# An antibody Fv against a mycobacterial carrier domain

The binder covers a largely helical surface of a carrier domain-containing protein from Mycobacteriales, where hydrophobic side chains lie among arginines and glutamates, next to a loop.

Target: MTADAAVAERVRKLVYAMAPDPQGPAEDSQRLIEDLGFDSLRLMELTVVLERSFGLPRYKPEQLVGVRRVGEVIALVATALAAGEQS

Starting Fv: VH: EVQLVQSGAEVKKPGASVKVSCKASGYNFILLMTHWVRQAPGQGLEWIGGIILLLDETKYRQKFQGRVTMTADTSTSTVYMELSSLRSEDTAVYYCAREALYETSGGNALVVDVWGQGTLVTVSS VL: DVQVTQSPSSLSASVGDRVTITCRSSQSTEDPNVGTFLSWYLHKPGKAPQLLIYEISNRFSGVPDRFSGSGSGTDFTLTISSLQPEDFATYYCMQIVDATLTFGQGTKVEIK

Co-folded model of the target and the binder:
Amino acid sequence: MTADAAVAERVRKLVYAMAPDPQGPAEDSQRLIEDLGFDSLRLMELTVVLERSFGLPRYKPEQLVGVRRVGEVIALVATALAAGEQS
Amino acid sequence: EVQLVQSGAEVKKPGASVKVSCKASGYNFILLMTHWVRQAPGQGLEWIGGIILLLDETKYRQKFQGRVTMTADTSTSTVYMELSSLRSEDTAVYYCAREALYETSGGNALVVDVWGQGTLVTVSS
Amino acid sequence: DVQVTQSPSSLSASVGDRVTITCRSSQSTEDPNVGTFLSWYLHKPGKAPQLLIYEISNRFSGVPDRFSGSGSGTDFTLTISSLQPEDFATYYCMQIVDATLTFGQGTKVEIK
């Protein structure tokens, strides 16, 4: 399993474990709010969970623009890790 | 209603272990950290560590590393703290406390807002 | 390691006095990797700590208006604008950094 595949799998597991309304097979196209039932508080909790799980700096609001689907969460995390942050 | 309810007082001898429970209700306790804090007589508040079940991770203050273990039982919504090799200096009131997020005008805030009632652990020969 | 230092360690004041307690942290809240998670607690013997102020200046629900928090960077202040008899207690600042809680050593407020 590549490093990128491991990151994606971890993100999917965390998002699905936190989803108020998990439905059907996990798919990267699922919308956080409309399909998985996230509200604003749960979205904020998700960002803290991701920061802690991957050792990331705190996300700024502008970094979250356009993040509506599971696949975009994966991309957000992958981009942050690729910025050269080790450990 | 968010509540943390702890187990009762314990009296232990030096060298023994103690396991304190903290039952959470009214919120999803797996998402963010449950912390343990103690206060020895005449001393300030001292963080021991915490557990976040969603991530299957614990974090301990270095002073307690090797002597403390935090676990949880999701079926009963209960977090446990076990402290081993007890010394008289471990006599304290032990608190569990939850971490939560609050919205503010500047974004979100991590807050330790709800505390258990405390558990007195007395270590004496 | 995060270090949090309070001043003074104790004080005496009369009912109606303005009381100021300061807190200094080795970890600046202006650092995006640290965050702004600086809180104040009141602690009375035999009771659990009570949250007063979170994220530097936000008053927790049910906390009287006489309590306020301010500060930035590494320096923070809790102010009690008009001390009441029920305000005798020990006060703690606390900072959350990287899931770790660090408390100041406490400030005991005694009412004359």

All structures and binding effects here are computed, not measured, and may be mistaken. Binder residues are marked VH or VL, unmarked residues belong to the target, and numbering is sequential along each chain. Each round alters the incumbent, the best design so far.

## CDR-L1, CDR-H1 and CDR-H2

Q: VL Gly35, in CDR-L1, has no steady target contact. Does VL Gly35His weaken the interaction?

A: No, the predicted interaction tightens, and the change is kept. Histidine lies against Glu51, Pro57 and Arg58, hydrogen-bonding to Glu51 and the backbones of Leu56 and Arg58. Reaching this loop apparently outweighs a lost hydrogen bond between VH Asn108 and Arg58.

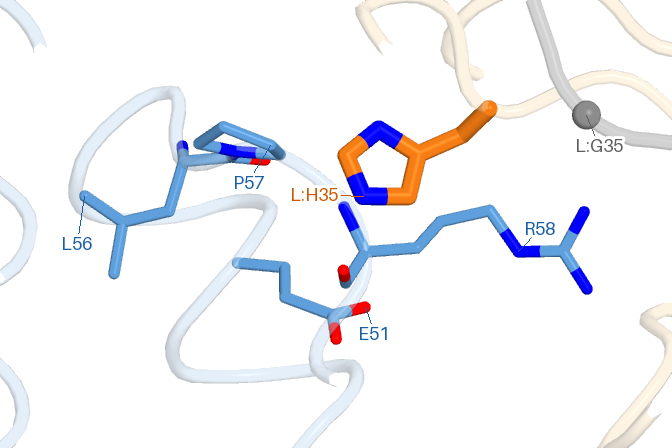
VL Gly35His beside Glu51, Leu56, Pro57 and Arg58, with the old side chain gray, the new orange and the target blue. Here and below, any dashes link polar atoms that lie close in one sampled model; the text counts only contacts that most of the models share.

Q: VH Asn28 (CDR-H1) grazes Arg42, while VH Leu55 (CDR-H2) rests on Leu14 and Ser53. Does VH Asn28Arg + Leu55Tyr give the target a stronger partner?

A: No, a weaker one is predicted, so both are dropped. Tyrosine meets Leu14 and Val49, and the new arginine approaches Arg42. Charge repulsion, ring bulk or both could be responsible.

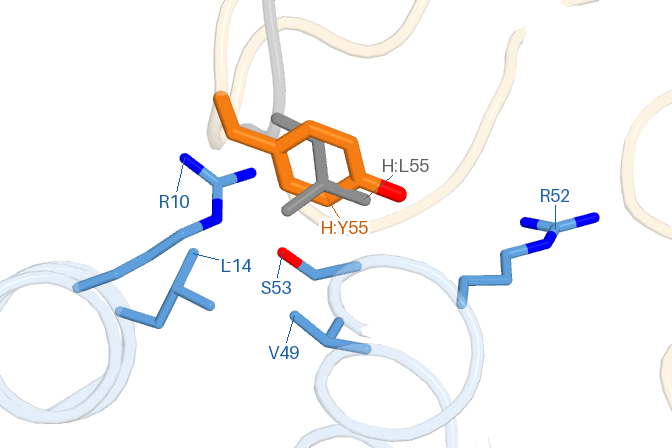
VH Leu55Tyr near Leu14, Val49 and Ser53.

Q: VH Leu31, in CDR-H1, sits against Met18 and Arg42. How does VH Leu31Ile affect binding?

A: Very favourably: modelled binding improves greatly, making this the incumbent. Isoleucine retains those contacts and adds Glu45, suggesting that branching nearer the backbone fits better here.

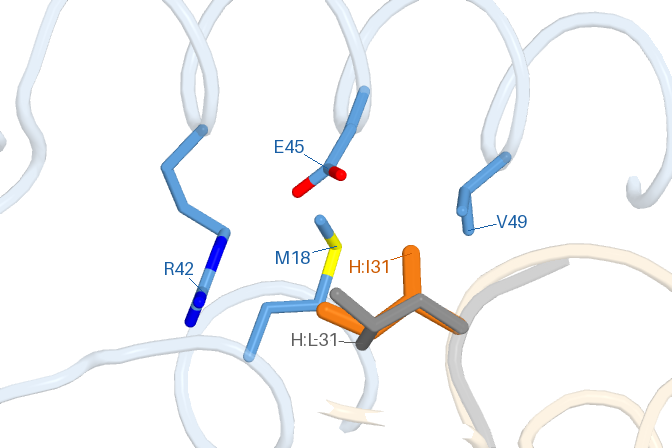
VH Leu31Ile with Met18, Arg42 and Glu45.

Q: VH Leu55 now leans on Leu14. Does VH Leu55Ala improve affinity?

A: No, predicted affinity drops sharply. Alanine's backbone hydrogen-bonds to Arg10, but its methyl group is probably too short to cover Leu14. VL His35 also loses contact with Pro57.

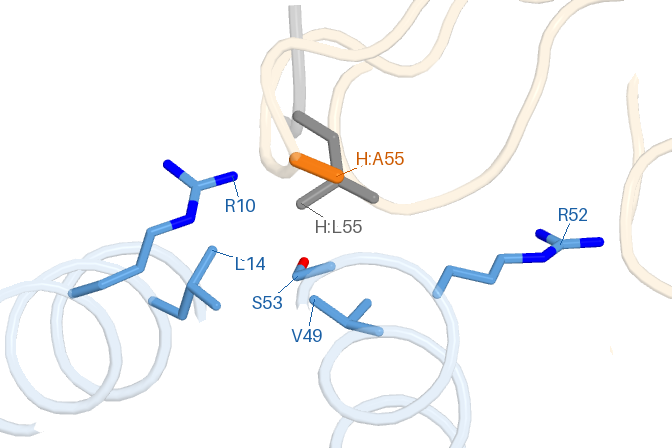
VH Leu55Ala near Arg10 and Leu14.

## Around Arg52, Arg58 and Leu14

Q: VH Met33 only brushes Arg52. Does VH Met33Glu weaken the interaction?

A: Yes, the computed interaction weakens. The new glutamate and VH Glu57 form salt bridges with Arg52, and VL Thr36 gains a backbone hydrogen bond to Arg58. However, VH Ile31 loses Glu45, VH Leu32 loses Val48 and VH Ile52 loses Arg52. The polar gains seem not to repay the lost packing.

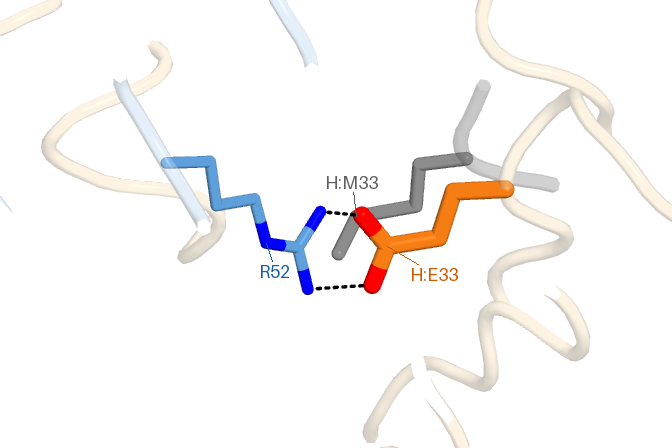
VH Met33Glu beside Arg52.

Q: VL Phe37, in CDR-L1, lies against Arg58. Does VL Phe37Tyr make a stronger partner?

A: No, an equivalent one is predicted, and the incumbent stays. Either ring meets Arg58, so the hydroxyl appears to add little.

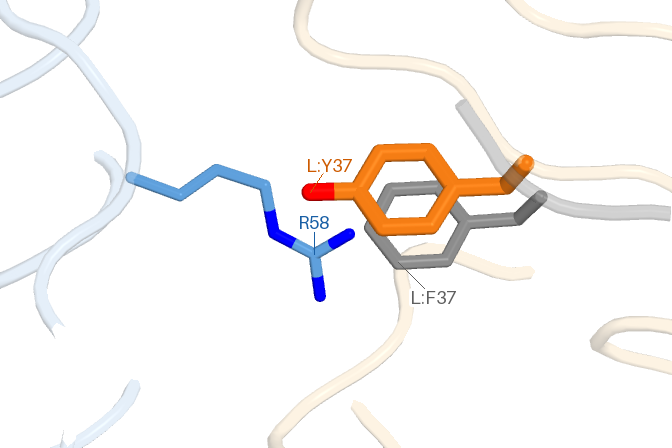
VL Phe37Tyr beside Arg58.

Q: VH Leu55 still contacts Leu14. What does VH Leu55Asn do to binding?

A: Predicted binding suffers badly. Asparagine merely skims Ser53, and although VH Leu54 gains Ala17, VH Leu32 loses Val48 and VH Ile52 loses Arg52. Asparagine is close to leucine in size, so hydrophobicity probably matters too.

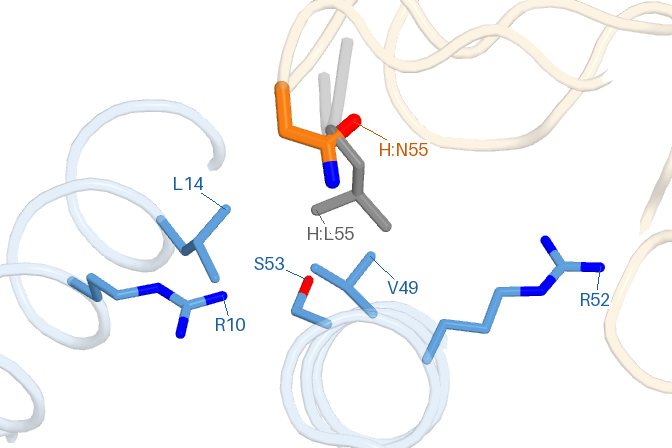
VH Leu55Asn near Leu14 and Ser53.

Q: VL His35 touches Glu51, Pro57 and Arg58, hydrogen-bonding to Glu51 and the Arg58 backbone. Does VL His35Asp improve affinity?

A: No, computed affinity is steady, and histidine stays. Aspartate forms a salt bridge with Arg58 but sits near the like-charged Glu51, effects that may cancel.

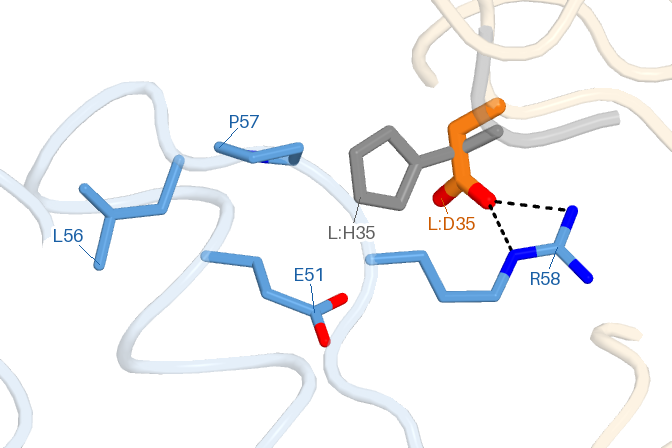
VL His35Asp with Glu51, Pro57 and Arg58.

Q: VL Ile96, in CDR-L3, makes no lasting target contact. Does VL Ile96Gln weaken the interaction?

A: No, the modelled interaction is essentially unaffected, and the incumbent stands. Glutamine hydrogen-bonds to Arg52, perhaps only replacing bonds to water.

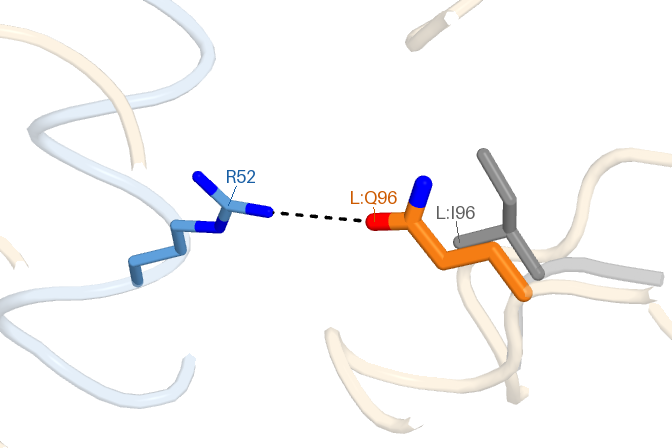
VL Ile96Gln beside Arg52.

## CDR-H2 and CDR-H3 on the helices

Q: VH Leu54 (CDR-H2) nestles among Leu14, Met18 and Val49, and VH Leu110 (CDR-H3) covers Val48. Does VH Leu54Phe + Leu110Asn make a stronger partner?

A: No, a far weaker one is predicted. The binder cannot be placed reliably, so contacts offer no explanation. Crowding by phenylalanine and lost hydrophobic cover on Val48 are both plausible.

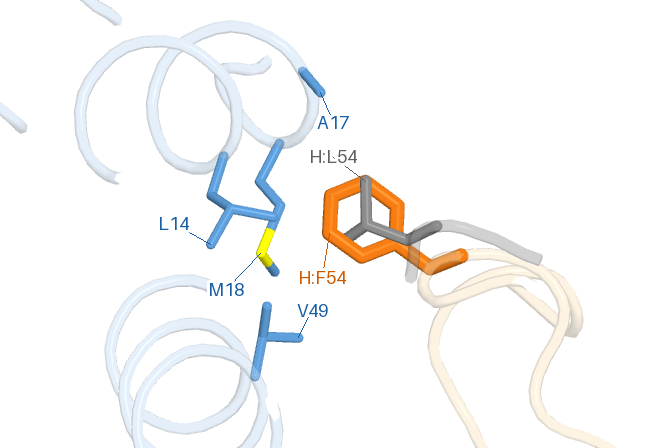
VH Leu54Phe near Leu14, Ala17, Met18 and Val49.

Q: VH Gly107, in CDR-H3, has only glancing contact with Arg58. What is the effect of VH Gly107Ala?

A: Neutral: predicted binding is unaltered, and glycine stays. Alanine's contact is just as marginal, so its methyl group probably contributes little.

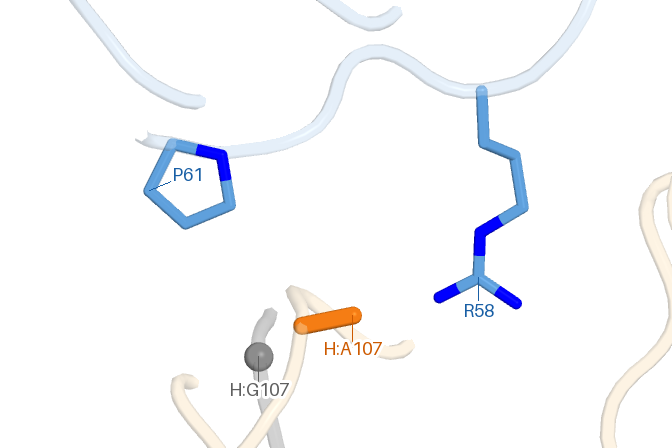
VH Gly107Ala near Arg58 and Pro61.

Q: In CDR-H3, VH Leu101 contacts Met44, Glu45 and Val48, while VH Asn108 touches Met44 and hydrogen-bonds through its backbone to Arg58. Does VH Leu101Glu + Asn108Leu improve affinity?

A: No, predicted affinity falls steeply, and no dependable pose emerges. A glutamate beside Glu45 could be repelled, but neither change can be singled out.

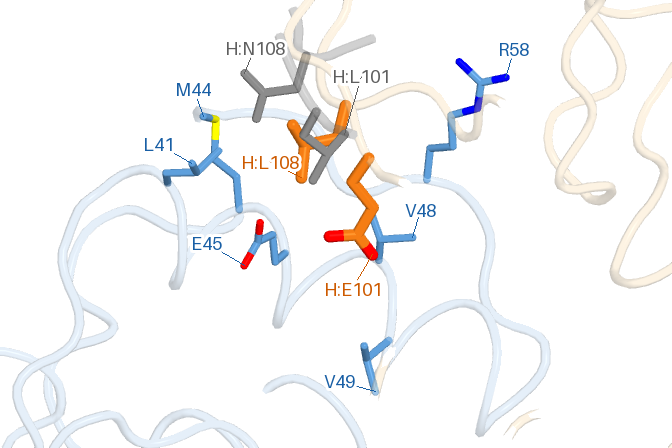
VH Leu101Glu + Asn108Leu near Met44, Glu45, Val48 and Arg58.

Q: Starting from those same contacts around Met44, does VH Leu101Val + Asn108Lys weaken the interaction?

A: No, the predicted interaction tightens, and both changes join the incumbent. Valine keeps Met44 and Glu45, while lysine lies along Val48, hydrogen-bonds to Thr47 and forms a salt bridge with Glu51. Arg58 gains a backbone hydrogen bond from VL Val34 and loses VL Phe37. Lysine's long chain and charged tip seem suited to this mixed surface, though the credit belongs to the pair.

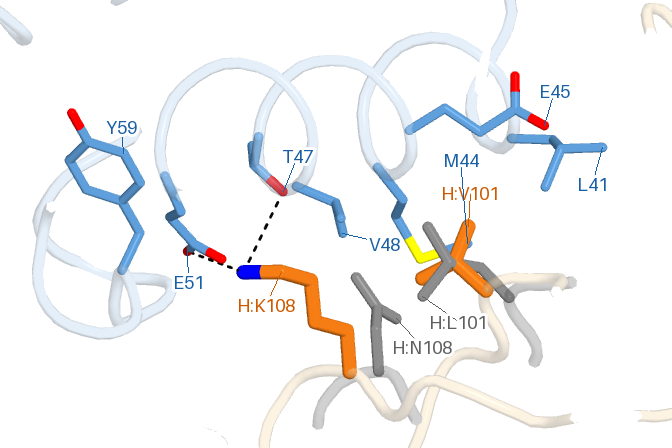
VH Leu101Val + Asn108Lys with Met44, Glu45, Thr47, Val48 and Glu51.

## The hydrophobic patch and its charged rim

Q: VH Leu55 now rests against Leu14 and Arg52. Does VH Leu55Ile make a stronger partner?

A: No, an equivalent one is expected, so leucine stays. Isoleucine only lightly touches Leu14, Val49, Arg52 and Ser53, yet similar size and hydrophobicity apparently suffice.

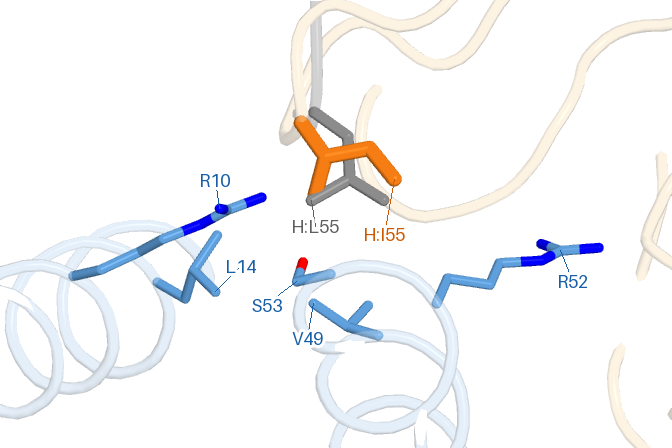
VH Leu55Ile near Leu14, Val49, Arg52 and Ser53.

Q: VL His35 contacts Glu51, Pro57 and Arg58 and hydrogen-bonds to the Leu56 backbone. How does VL His35Trp affect binding?

A: Modelled binding is unaltered, and histidine remains. Tryptophan lies against Glu51 and Arg58. Since aspartate also matches histidine, having a side chain that reaches the target may matter more than its chemistry.

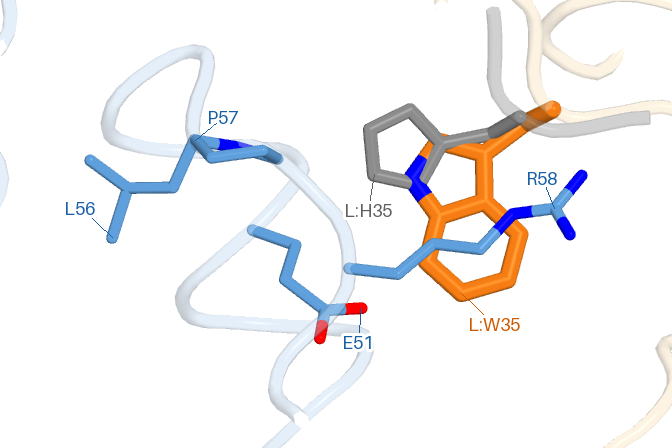
VL His35Trp with Glu51, Leu56, Pro57 and Arg58.

Q: In CDR-H1, VH Ile31 meets Met18, Arg42 and Glu45, and VH Leu32 meets Val48. Does VH Ile31Val + Leu32Ile improve affinity?

A: No, computed affinity drops greatly. Valine retains only Met18, the new isoleucine just grazes Glu45, and VH Ile52 loses Arg52. Exact shape seems important in this loop, although each change's share is unknown.

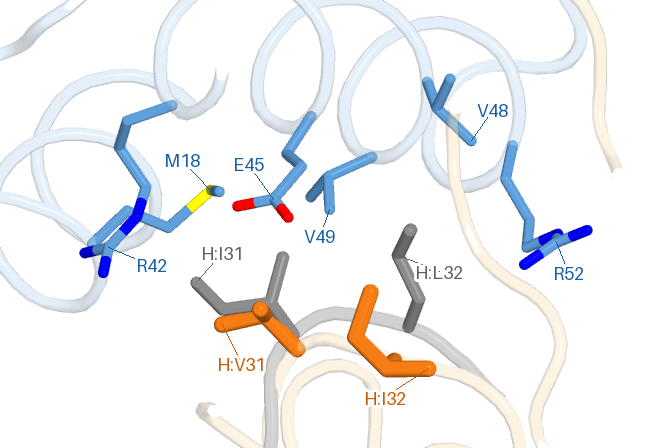
VH Ile31Val + Leu32Ile near Met18, Arg42, Glu45 and Val48.

Q: VL Asp31, in CDR-L1, scarcely reaches Arg58. Does VL Asp31Tyr weaken the interaction?

A: No, the predicted interaction is much the same, and the incumbent stays. VL Phe37 regains Arg58, but tyrosine finds no steady contact, suggesting a peripheral position.

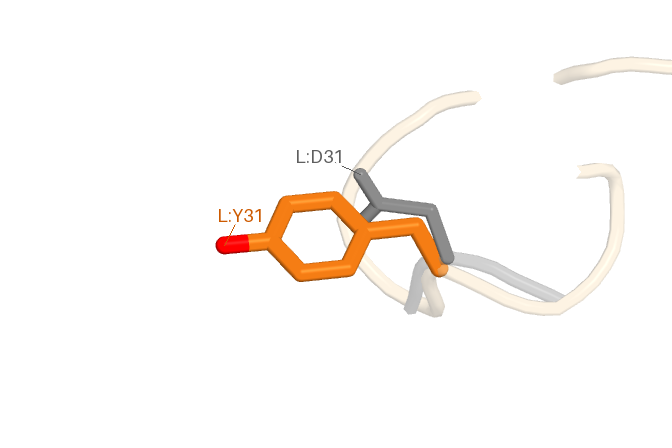
VL Asp31Tyr, with no target residue close enough to draw.

Q: VL Ala99, in CDR-L3, brushes Arg52. Does VL Ala99Asp make a stronger partner?

A: No, an equivalent one is predicted, and alanine stays. Aspartate forms a salt bridge with Arg52, whose benefit may be spent on stripping water from the charges.

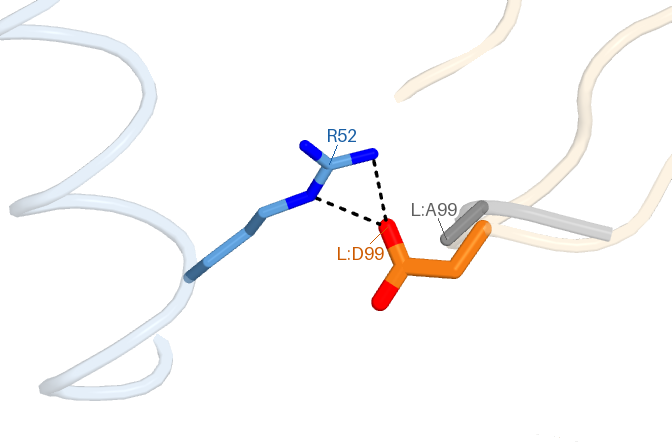
VL Ala99Asp beside Arg52.

## The whole interface

The best design carries VL Gly35His and VH Leu31Ile + Leu101Val + Asn108Lys, and is predicted to bind far better than the start.

Final Fv: VH: EVQLVQSGAEVKKPGASVKVSCKASGYNFIILMTHWVRQAPGQGLEWIGGIILLLDETKYRQKFQGRVTMTADTSTSTVYMELSSLRSEDTAVYYCAREAVYETSGGKALVVDVWGQGTLVTVSS VL: DVQVTQSPSSLSASVGDRVTITCRSSQSTEDPNVHTFLSWYLHKPGKAPQLLIYEISNRFSGVPDRFSGSGSGTDFTLTISSLQPEDFATYYCMQIVDATLTFGQGTKVEIK

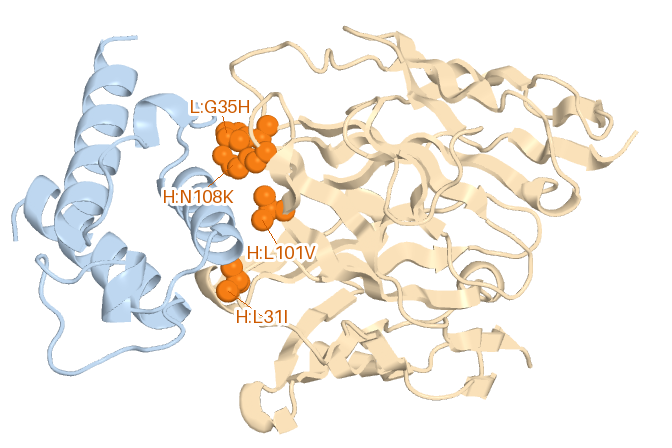
The final complex, with the target pale blue, the binder pale orange and side chains differing from the start as orange spheres.

The predictions favour closely fitted aliphatic side chains across the helices: VH Ile31 against Met18, Arg42 and Glu45, VH Leu32 and VH Leu110 over Val48, and VH Leu54 with leucine or isoleucine at VH 55 near Leu14. In CDR-H3 they favour VH Val101 together with VH Lys108, which reaches Thr47 and Glu51. At VL 35, histidine, aspartate and tryptophan serve about equally to engage the Arg58 loop.

They disfavour a small or polar residue at VH 55, glutamate at VH 33, and combined changes that disturb the hydrophobic fit. VH Glu99 already pairs with Arg52, and further polar contacts to that arginine bring no predicted gain, so they are not worth any sacrifice of packing.